The starting design is a helical minibinder of 91 residues, set against the UPF0225 protein NCTC13159_02152 from Pseudomonadota.

Target sequence: MARPDSSRPRAPENEREACPCGGLAFADCCGRYLEHGDIPPTAEALMRSRYTAFVRHDAPYLLDTWAARTRPAALDFADAPQWLGLQVKAHVQHDDTHAEVEFVARYKVGGRAHRLHERSRFERSNDGRWRYIDGDLFE

Starting design: MEYVRRVFRRISPRLRRLILEALRRGDAEAFRGYAAVALSLAAAAGEDSPYYDEGYSEEELREYGRIYARRNMGFAPYVELAREYFERLER

Predicted complex (target, then binder):
Amino acid sequence: MARPDSSRPRAPENEREACPCGGLAFADCCGRYLEHGDIPPTAEALMRSRYTAFVRHDAPYLLDTWAARTRPAALDFADAPQWLGLQVKAHVQHDDTHAEVEFVARYKVGGRAHRLHERSRFERSNDGRWRYIDGDLFE
Amino acid sequence: MEYVRRVFRRISPRLRRLILEALRRGDAEAFRGYAAVALSLAAAAGEDSPYYDEGYSEEELREYGRIYARRNMGFAPYVELAREYFERLER
Repeated sequence: MARPDSSRPRAPENEREACPCGGLAFADCCGRYLEHGDIPPTAEALMRSRYTAFVRHDAPYLLDTWAARTRPAALDFADAPQWLGLQVKAHVQHDDTHAEVEFVARYKVGGRAHRLHERSRFERSNDGRWRYIDGDLFE
Repeated sequence: MEYVRRVFRRISPRLRRLILEALRRGDAEAFRGYAAVALSLAAAAGEDSPYYDEGYSEEELREYGRIYARRNMGFAPYVELAREYFERLER
């Protein structure tokens, strides 16, 4: 039998999971995209949802939100980094189908903390959905 | 190190040499580029290739290494883990 009260649409405030991307509670933020199939309306929303998907090892979501020409064949999370936080620095939409998002993500691998500072490129595919292409690394 | 080890055990001796030479001379940018090439090719490949960089010449590997040194194709954190992997091999 399901838990008696955990199926409520909104959990008590002290029990709500924070969204890894730094937004509101997960259910009101990236959870809309990862769990309920809503389509991110902007490249920034897509980027935040992909960060959260990396935190949660959601390979299907990540592959589906990758541009086809740069999409990996599969994702392996065996050595996945421990993500420590995300700060979006800028979002620029160049036209209806091209955008960039600059961010800093902090992560740990091999017991050492690192910063990923990237200007990511996104395109809107023929189905109207934003997808990640690749990015330029600062430094 | 399981994923990184799997990837870097299936690169050609040519690409392995380029990586190790970059590491030994302290060329962090070259190392990032070559490691990123290996990771990018592994991410694109099926399980059918004997080496992920099969069919690539040294000139091509050097060119892609320069391109990928400052580019993330979705695996930048694995480049950092690859450096630790190779540093442990060199001990």

The binder's first helix points its opening backbone groups at target Asp79, and its third touches target Pro72 and Ala73. The end of the fourth helix and the following loop run along target Gly135 and Leu137, while the fifth helix rests on target Pro81, Trp83 and Tyr107. All structures and binding effects described here are computed, not measured.

## Trial 1: position 72

Asn72Gly is predicted to make the binder bind better. In this loop, asparagine hydrogen-bonds to target Glu118, Tyr132 and Gly135, whereas glycine keeps only a backbone bond to Glu118. Glycine's small size and flexibility may let the loop settle differently: binder Arg70 now pairs with target Gly135, and binder Arg32 reaches target Leu137. The mutation is carried forward.

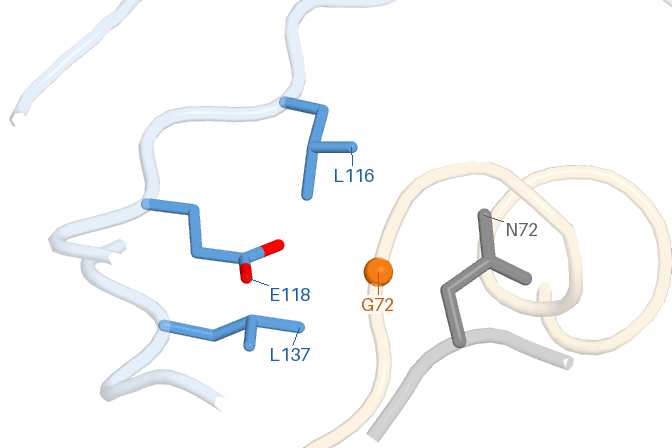
Asn72Gly near target Leu116, Glu118 and Leu137, with the old binder overlaid on the new pose, the old side chain gray, the new one orange and target residues blue. These views use one predicted model apiece and draw its polar contacts as dashes; only those that persist from model to model count as bonds in the text.

## Trial 2: positions 70 and 77

For Arg70Asn/Pro77Trp, the predicted binding outlook is strongly negative. At the end of the fourth helix, asparagine keeps the backbone bond to target Gly135 but loses arginine's salt bridge to Asp134. In the fifth helix, tryptophan retains proline's partners and adds target Phe54, Phe77 and Ala80. The wider contact does not rescue the pair, and neither mutation can be blamed alone.

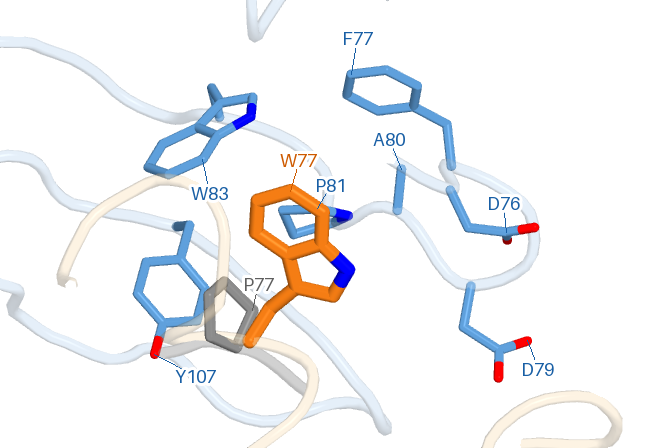
Pro77Trp among target Phe77, Ala80, Pro81, Trp83 and Tyr107.

## Trial 3: position 71

With Arg71Asn, modelled binding improves. The loop arginine lies against target Trp66 and Pro72 and bonds to the backbone of Thr70. Asparagine both packs against Trp66 and hydrogen-bonds to it, while binder Ser40 and Ala44 gain contact with target Ala73. A shorter polar group seems to fit more snugly here, and it joins Gly72 in the best design so far.

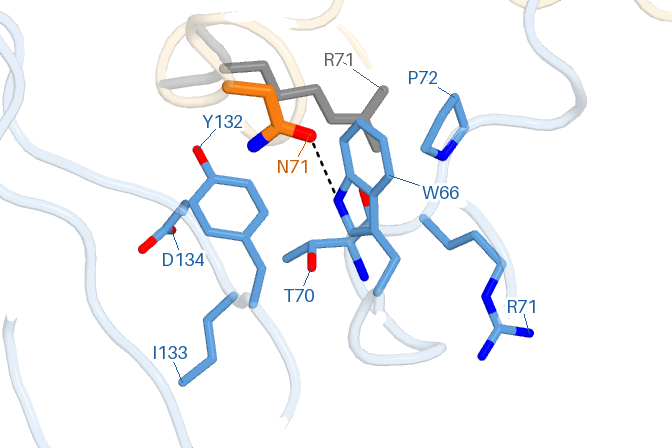
Arg71Asn beside target Trp66, Thr70 and Pro72.

## Trial 4: position 73

Met73His is predicted to be highly detrimental to binding. The loop methionine sits in a hydrophobic pocket formed by target Tyr51, Phe54, Trp83, Phe103 and Leu116. Histidine gains hydrogen bonds to target Arg50 and Glu118 but lets go of Tyr51, Trp83 and Leu116. A rigid, polar ring probably cannot fill this space as a flexible, nonpolar chain does.

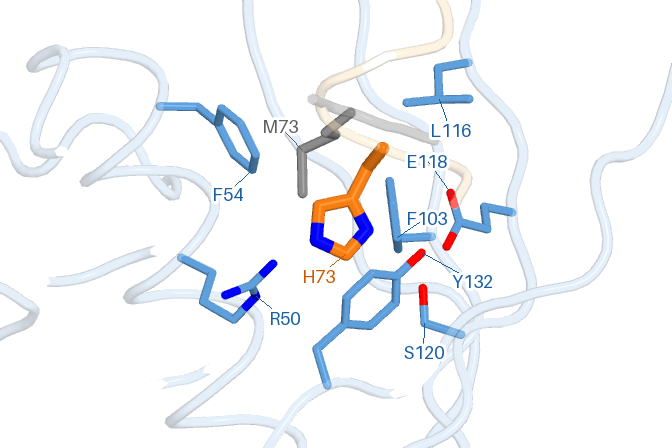
Met73His among target Arg50, Phe54, Phe103, Leu116 and Glu118.

## Trial 5: positions 73 and 77

Met73Tyr/Pro77Ala makes the binder bind far worse in the prediction. It adopts a different pose, in which tyrosine only grazes target Gly22 and alanine finds no stable partner. Both the methionine pocket and the proline's seat are vacated, so the separate effects cannot be told apart.

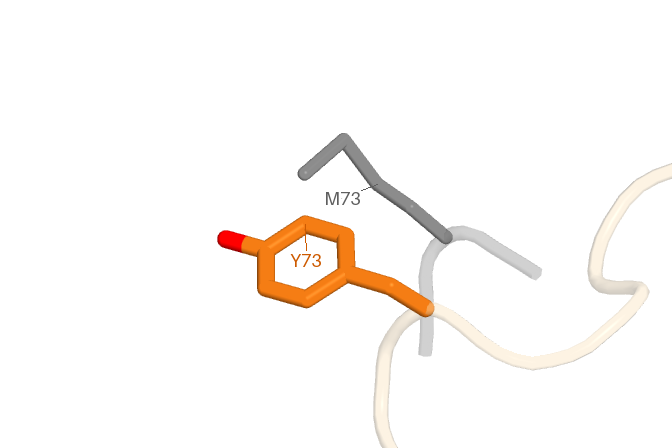
Met73Tyr, with the old binder overlaid on the new pose and no target residue near enough to draw.

## Trial 6: positions 77 and 78

The computed outlook for Pro77Met/Tyr78Phe is strongly negative. The pose shifts, and methionine leaves target Trp83 and Tyr107 for Asp79, Ala80 and Val109, still touching Pro81. Phenylalanine lacks the hydroxyl with which tyrosine bonds to the backbone of target Asp76 and Ala78, and it makes no lasting contact. Either change could unseat the fifth helix.

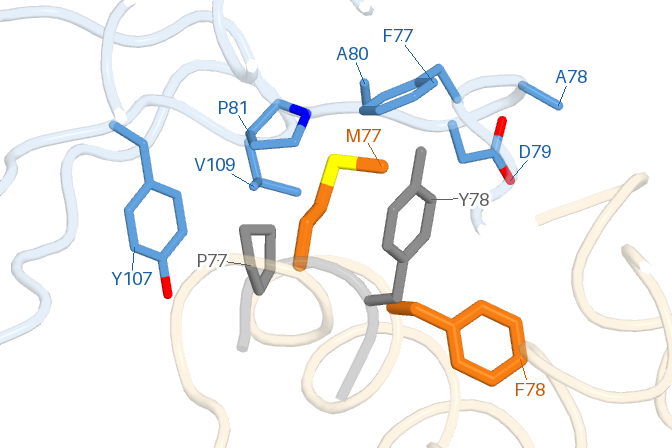
Pro77Met/Tyr78Phe near target Asp79, Ala80, Pro81, Tyr107 and Val109.

## Trial 7: position 77

With Pro77Met alone, predicted binding gets worse. Methionine touches target Pro81 and Tyr107 but misses Trp83, suggesting that proline's compact ring suits this aromatic surface better. The loss is smaller than in trial 6, so Tyr78Phe probably adds to the damage there.

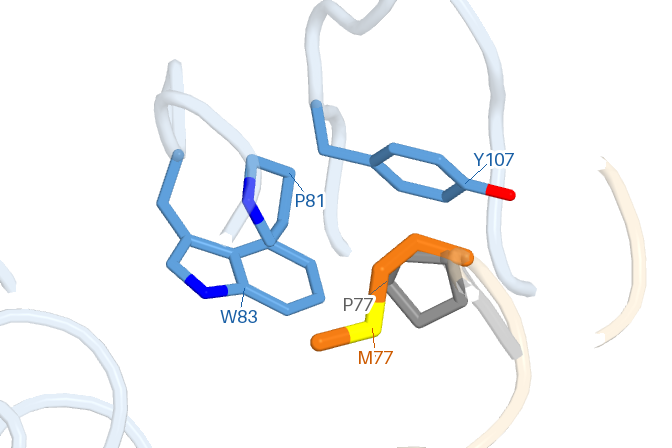
Pro77Met beside target Pro81, Trp83 and Tyr107.

## Trial 8: positions 2 and 68

Glu2Lys/Tyr68Arg is predicted to benefit binding. Binder residue 2 keeps its backbone bond to target Asp79, although removing a negative charge near that aspartate may help. In the fourth helix, arginine packs against target Pro72 as tyrosine does, but its hydrogen bond goes to the backbone of target Thr70 instead of Arg71. The credit cannot be divided, and both mutations are kept.

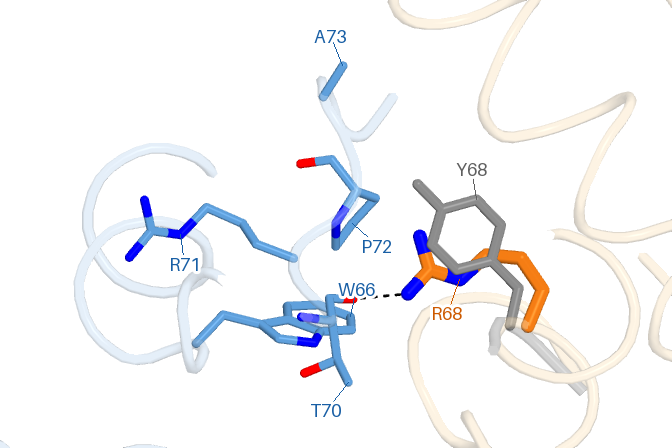
Tyr68Arg beside target Thr70, Arg71 and Pro72.

## Trial 9: position 2

Lys2Arg leaves the binder's predicted affinity about the same. Both residues are positive, and both bond to target Asp79 through the backbone, so little changes chemically. Lysine stays.

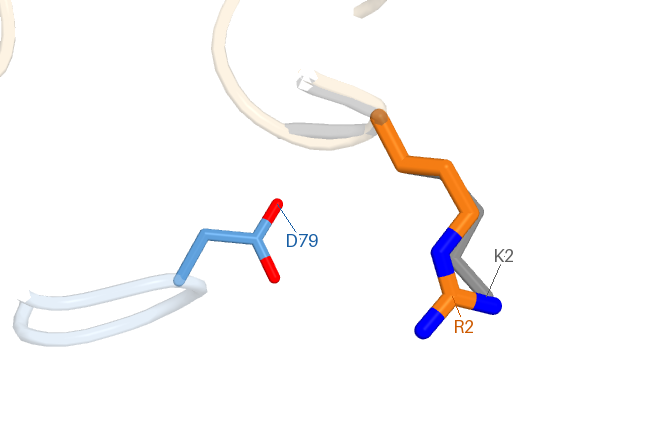
Lys2Arg next to target Asp79.

## Trial 10: positions 70 and 81

For Arg70Glu/Leu81Gln, the modelled outlook is strongly negative. Binder Arg70 lies against target Asp134 and makes backbone bonds to Tyr132 and Gly135, while Leu81 in the fifth helix covers target Val109. The pose shifts, and neither replacement holds a contact. Repulsion from Asp134 and loss of hydrophobic packing are both plausible causes.

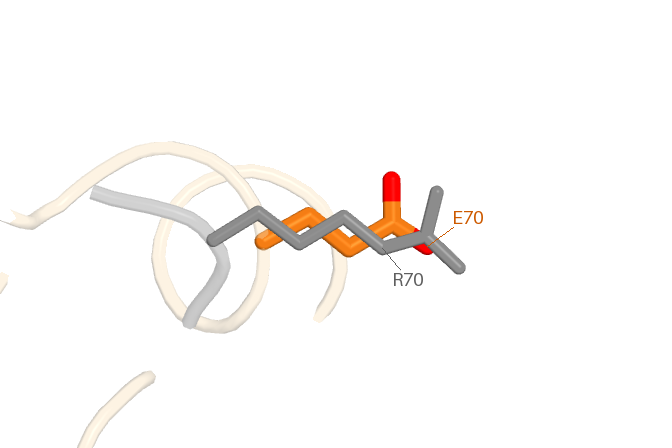
Arg70Glu, with the old binder overlaid on the new pose and no target residue within drawing range.

## Trial 11: position 32

With Arg32Leu, predicted binding gets far worse. This arginine in the third helix packs against target Leu137, and the variant cannot be placed on the target with confidence. Leucine might seem a natural partner for another leucine, so that contact alone does not explain the result.

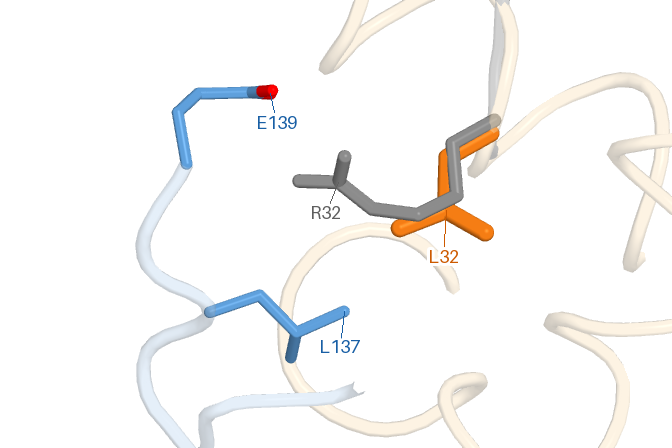
Arg32Leu near target Leu137 and Glu139, with the variant overlaid on the earlier design's pose.

## Trial 12: position 73

Met73His, now applied to the design carrying Lys2 and Arg68, is predicted to be highly detrimental. Histidine again bonds to target Arg50 and gives up Tyr51, Trp83 and Leu116, and binder Gly72 loses its bond to target Glu118. The repeat strengthens the inference that polar bonds cannot replace this pocket's hydrophobic packing.

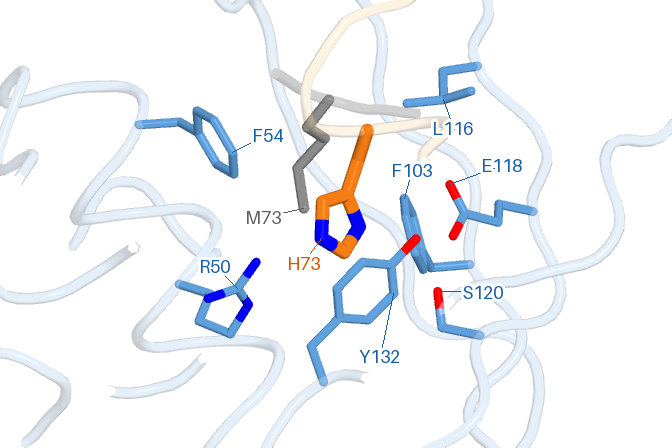
Met73His with target Arg50, Phe54, Phe103, Glu118 and Tyr132.

## Trial 13: positions 71 and 73

Asn71Arg/Met73Thr is expected to make the binder bind far worse. In a shifted pose, arginine leaves target Trp66 and forms salt bridges with Asp134 and Asp136, though close to the like charge of Arg121. Threonine, probably too short and polar for the pocket, only brushes target Trp66 and Tyr132. Since the pair also undoes trial 3, both changes may contribute.

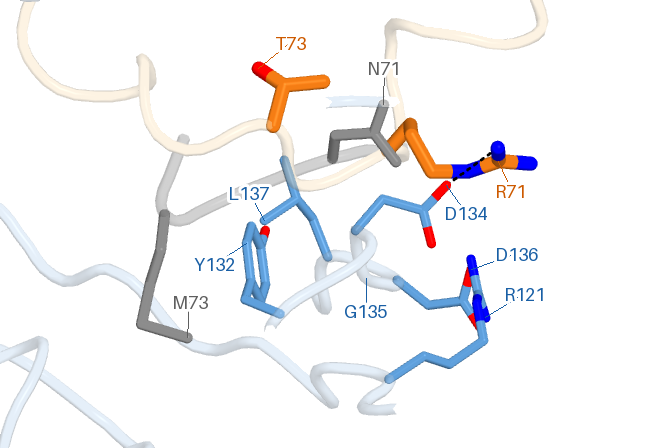
Asn71Arg/Met73Thr near target Arg121, Tyr132, Asp134 and Asp136, with the old binder overlaid on the new pose.

## Trial 14: positions 71 and 72

The predicted outlook for Asn71Arg/Gly72Val is strongly negative. Arginine resumes its earlier contacts with target Trp66, Thr70 and Pro72, while binder Ile67 and Arg68 lose theirs in that region. Valine packs against target Leu116, Glu118 and Leu137 but lacks glycine's backbone bond to Glu118. Its branched side chain may strain the loop, though this trial does not isolate it.

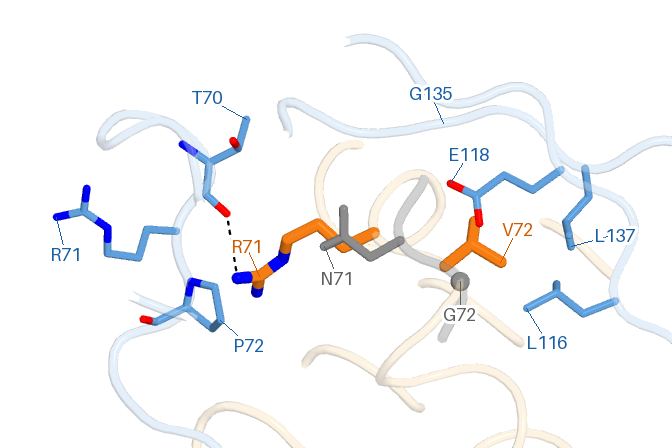
Asn71Arg/Gly72Val among target Thr70, Pro72, Leu116, Glu118 and Leu137.

## Trial 15: position 76

With Ala76Val, modelled binding stays about where it is. Alanine, in the fifth helix, just reaches target Tyr107 and Leu116, and valine packs more fully against Leu116. There seems to be room for the extra bulk but little reward, so alanine remains.

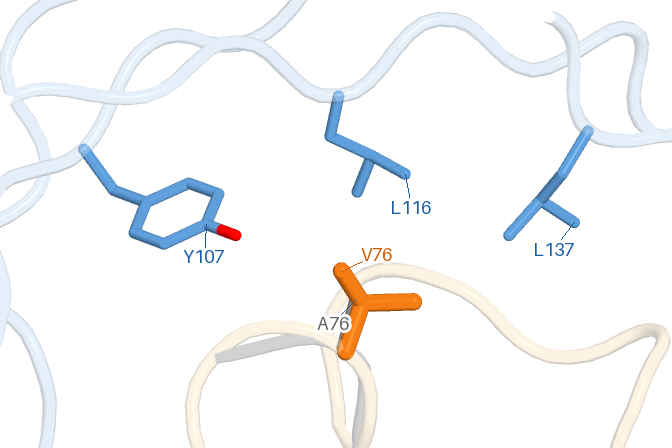
Ala76Val near target Tyr107, Leu116 and Leu137.

## Trial 16: position 77

Pro77Leu is predicted to be highly detrimental. No reliable pose emerges to replace proline's packing against target Pro81, Trp83 and Tyr107. Taken with Pro77Met, this suggests that hydrophobicity is not enough, and that the ring's shape or its restraint on the backbone matters.

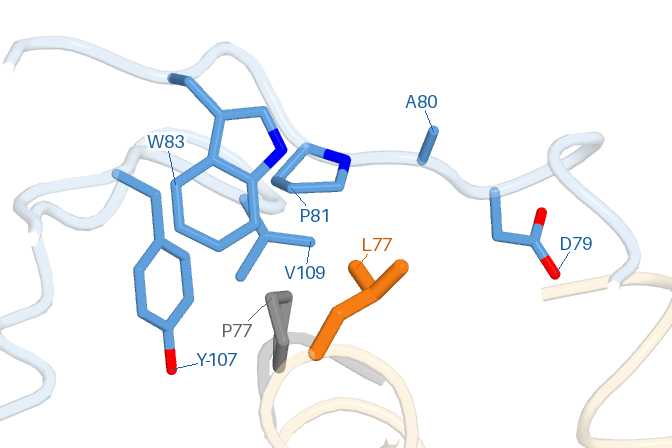
Pro77Leu near target Pro81, Trp83, Tyr107 and Val109.

## Trial 17: position 80

Glu80Leu makes no appreciable difference to predicted binding. Both side chains extend from the fifth helix to lie against target His114, so this contact appears not to need a charge. Glutamate is retained.

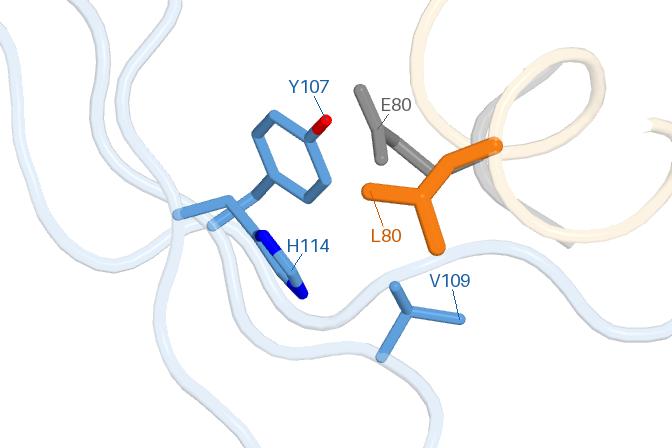
Glu80Leu beside target Tyr107, Val109 and His114.

## Trial 18: position 3

For Tyr3Leu, the computed outlook is neutral. Leucine loses tyrosine's packing against target Asp79 but keeps the backbone bond to it and the contacts with Asp76 and Ala78. The aromatic ring seems dispensable in the first helix, but with nothing gained, tyrosine stays.

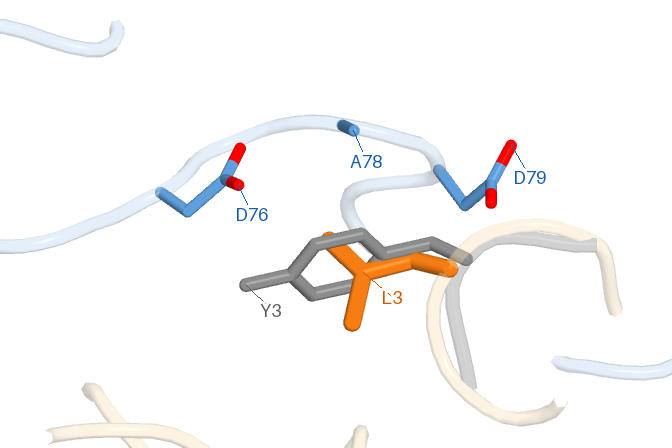
Tyr3Leu against target Asp76, Ala78 and Asp79.

## Trial 19: position 2

With Lys2Asn, predicted binding is essentially unchanged. Asparagine only skims target Asp79, without lysine's backbone bond, so neither that bond nor a positive charge appears essential. The mutation is not adopted.

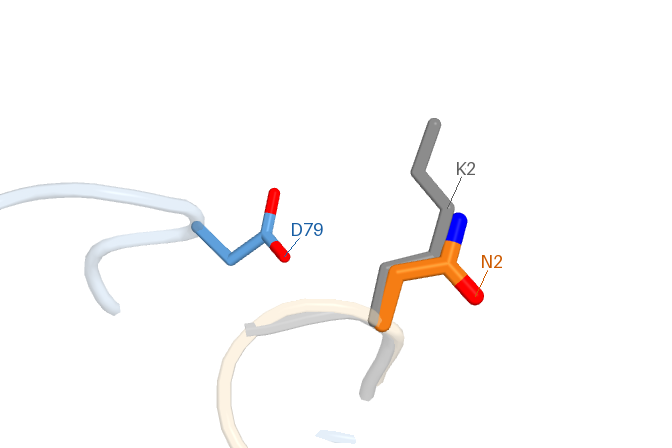
Lys2Asn next to target Asp79.

## The final design

The best design overall comes from trial 8 and carries Glu2Lys/Tyr68Arg/Arg71Asn/Asn72Gly. It is predicted to bind far better than the starting design, with a confidently modelled interface.

Final sequence: MKYVRRVFRRISPRLRRLILEALRRGDAEAFRGYAAVALSLAAAAGEDSPYYDEGYSEEELREYGRIRARNGMGFAPYVELAREYFERLER

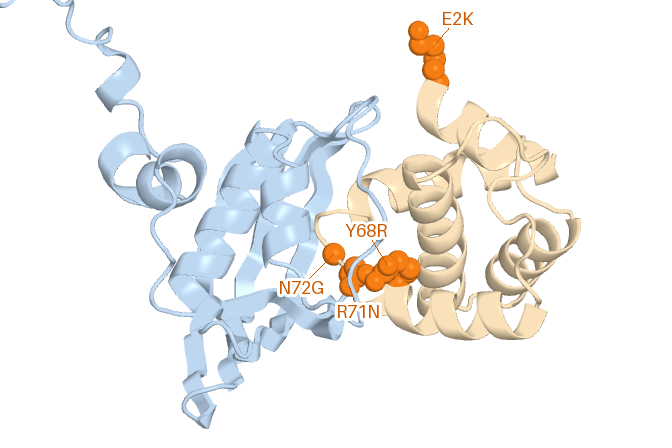
The final complex, with the target pale blue, the binder pale orange and the side chains that differ from the start as orange spheres.

## What this target wants

The predictions favor an interface centered on the binder's loop and fifth helix. Position 73 does best with a flexible, nonpolar methionine in the pocket of target Tyr51, Phe54, Trp83, Phe103 and Leu116, and position 77 with proline against target Pro81, Trp83 and Tyr107. Leading into the pocket, a short polar asparagine at 71 meets target Trp66, and glycine at 72 offers its backbone to target Glu118.

Around this core, the predictions support keeping binder Arg32 by target Leu137. The evidence for binder Arg70 by target Asp134, Tyr78 on the target backbone, Leu81 on target Val109 and Arg68 by target Pro72 is less direct, since it comes from paired mutations. Binder positions 2, 3, 76 and 80 tolerate the single substitutions tried.

The changes to avoid are a polar ring at 73, longer hydrophobic side chains at 77, leucine at 32 and a return to the original residues at 71 and 72. In these models, extra hydrogen bonds and salt bridges do not make up for a poorer fit at the hydrophobic center.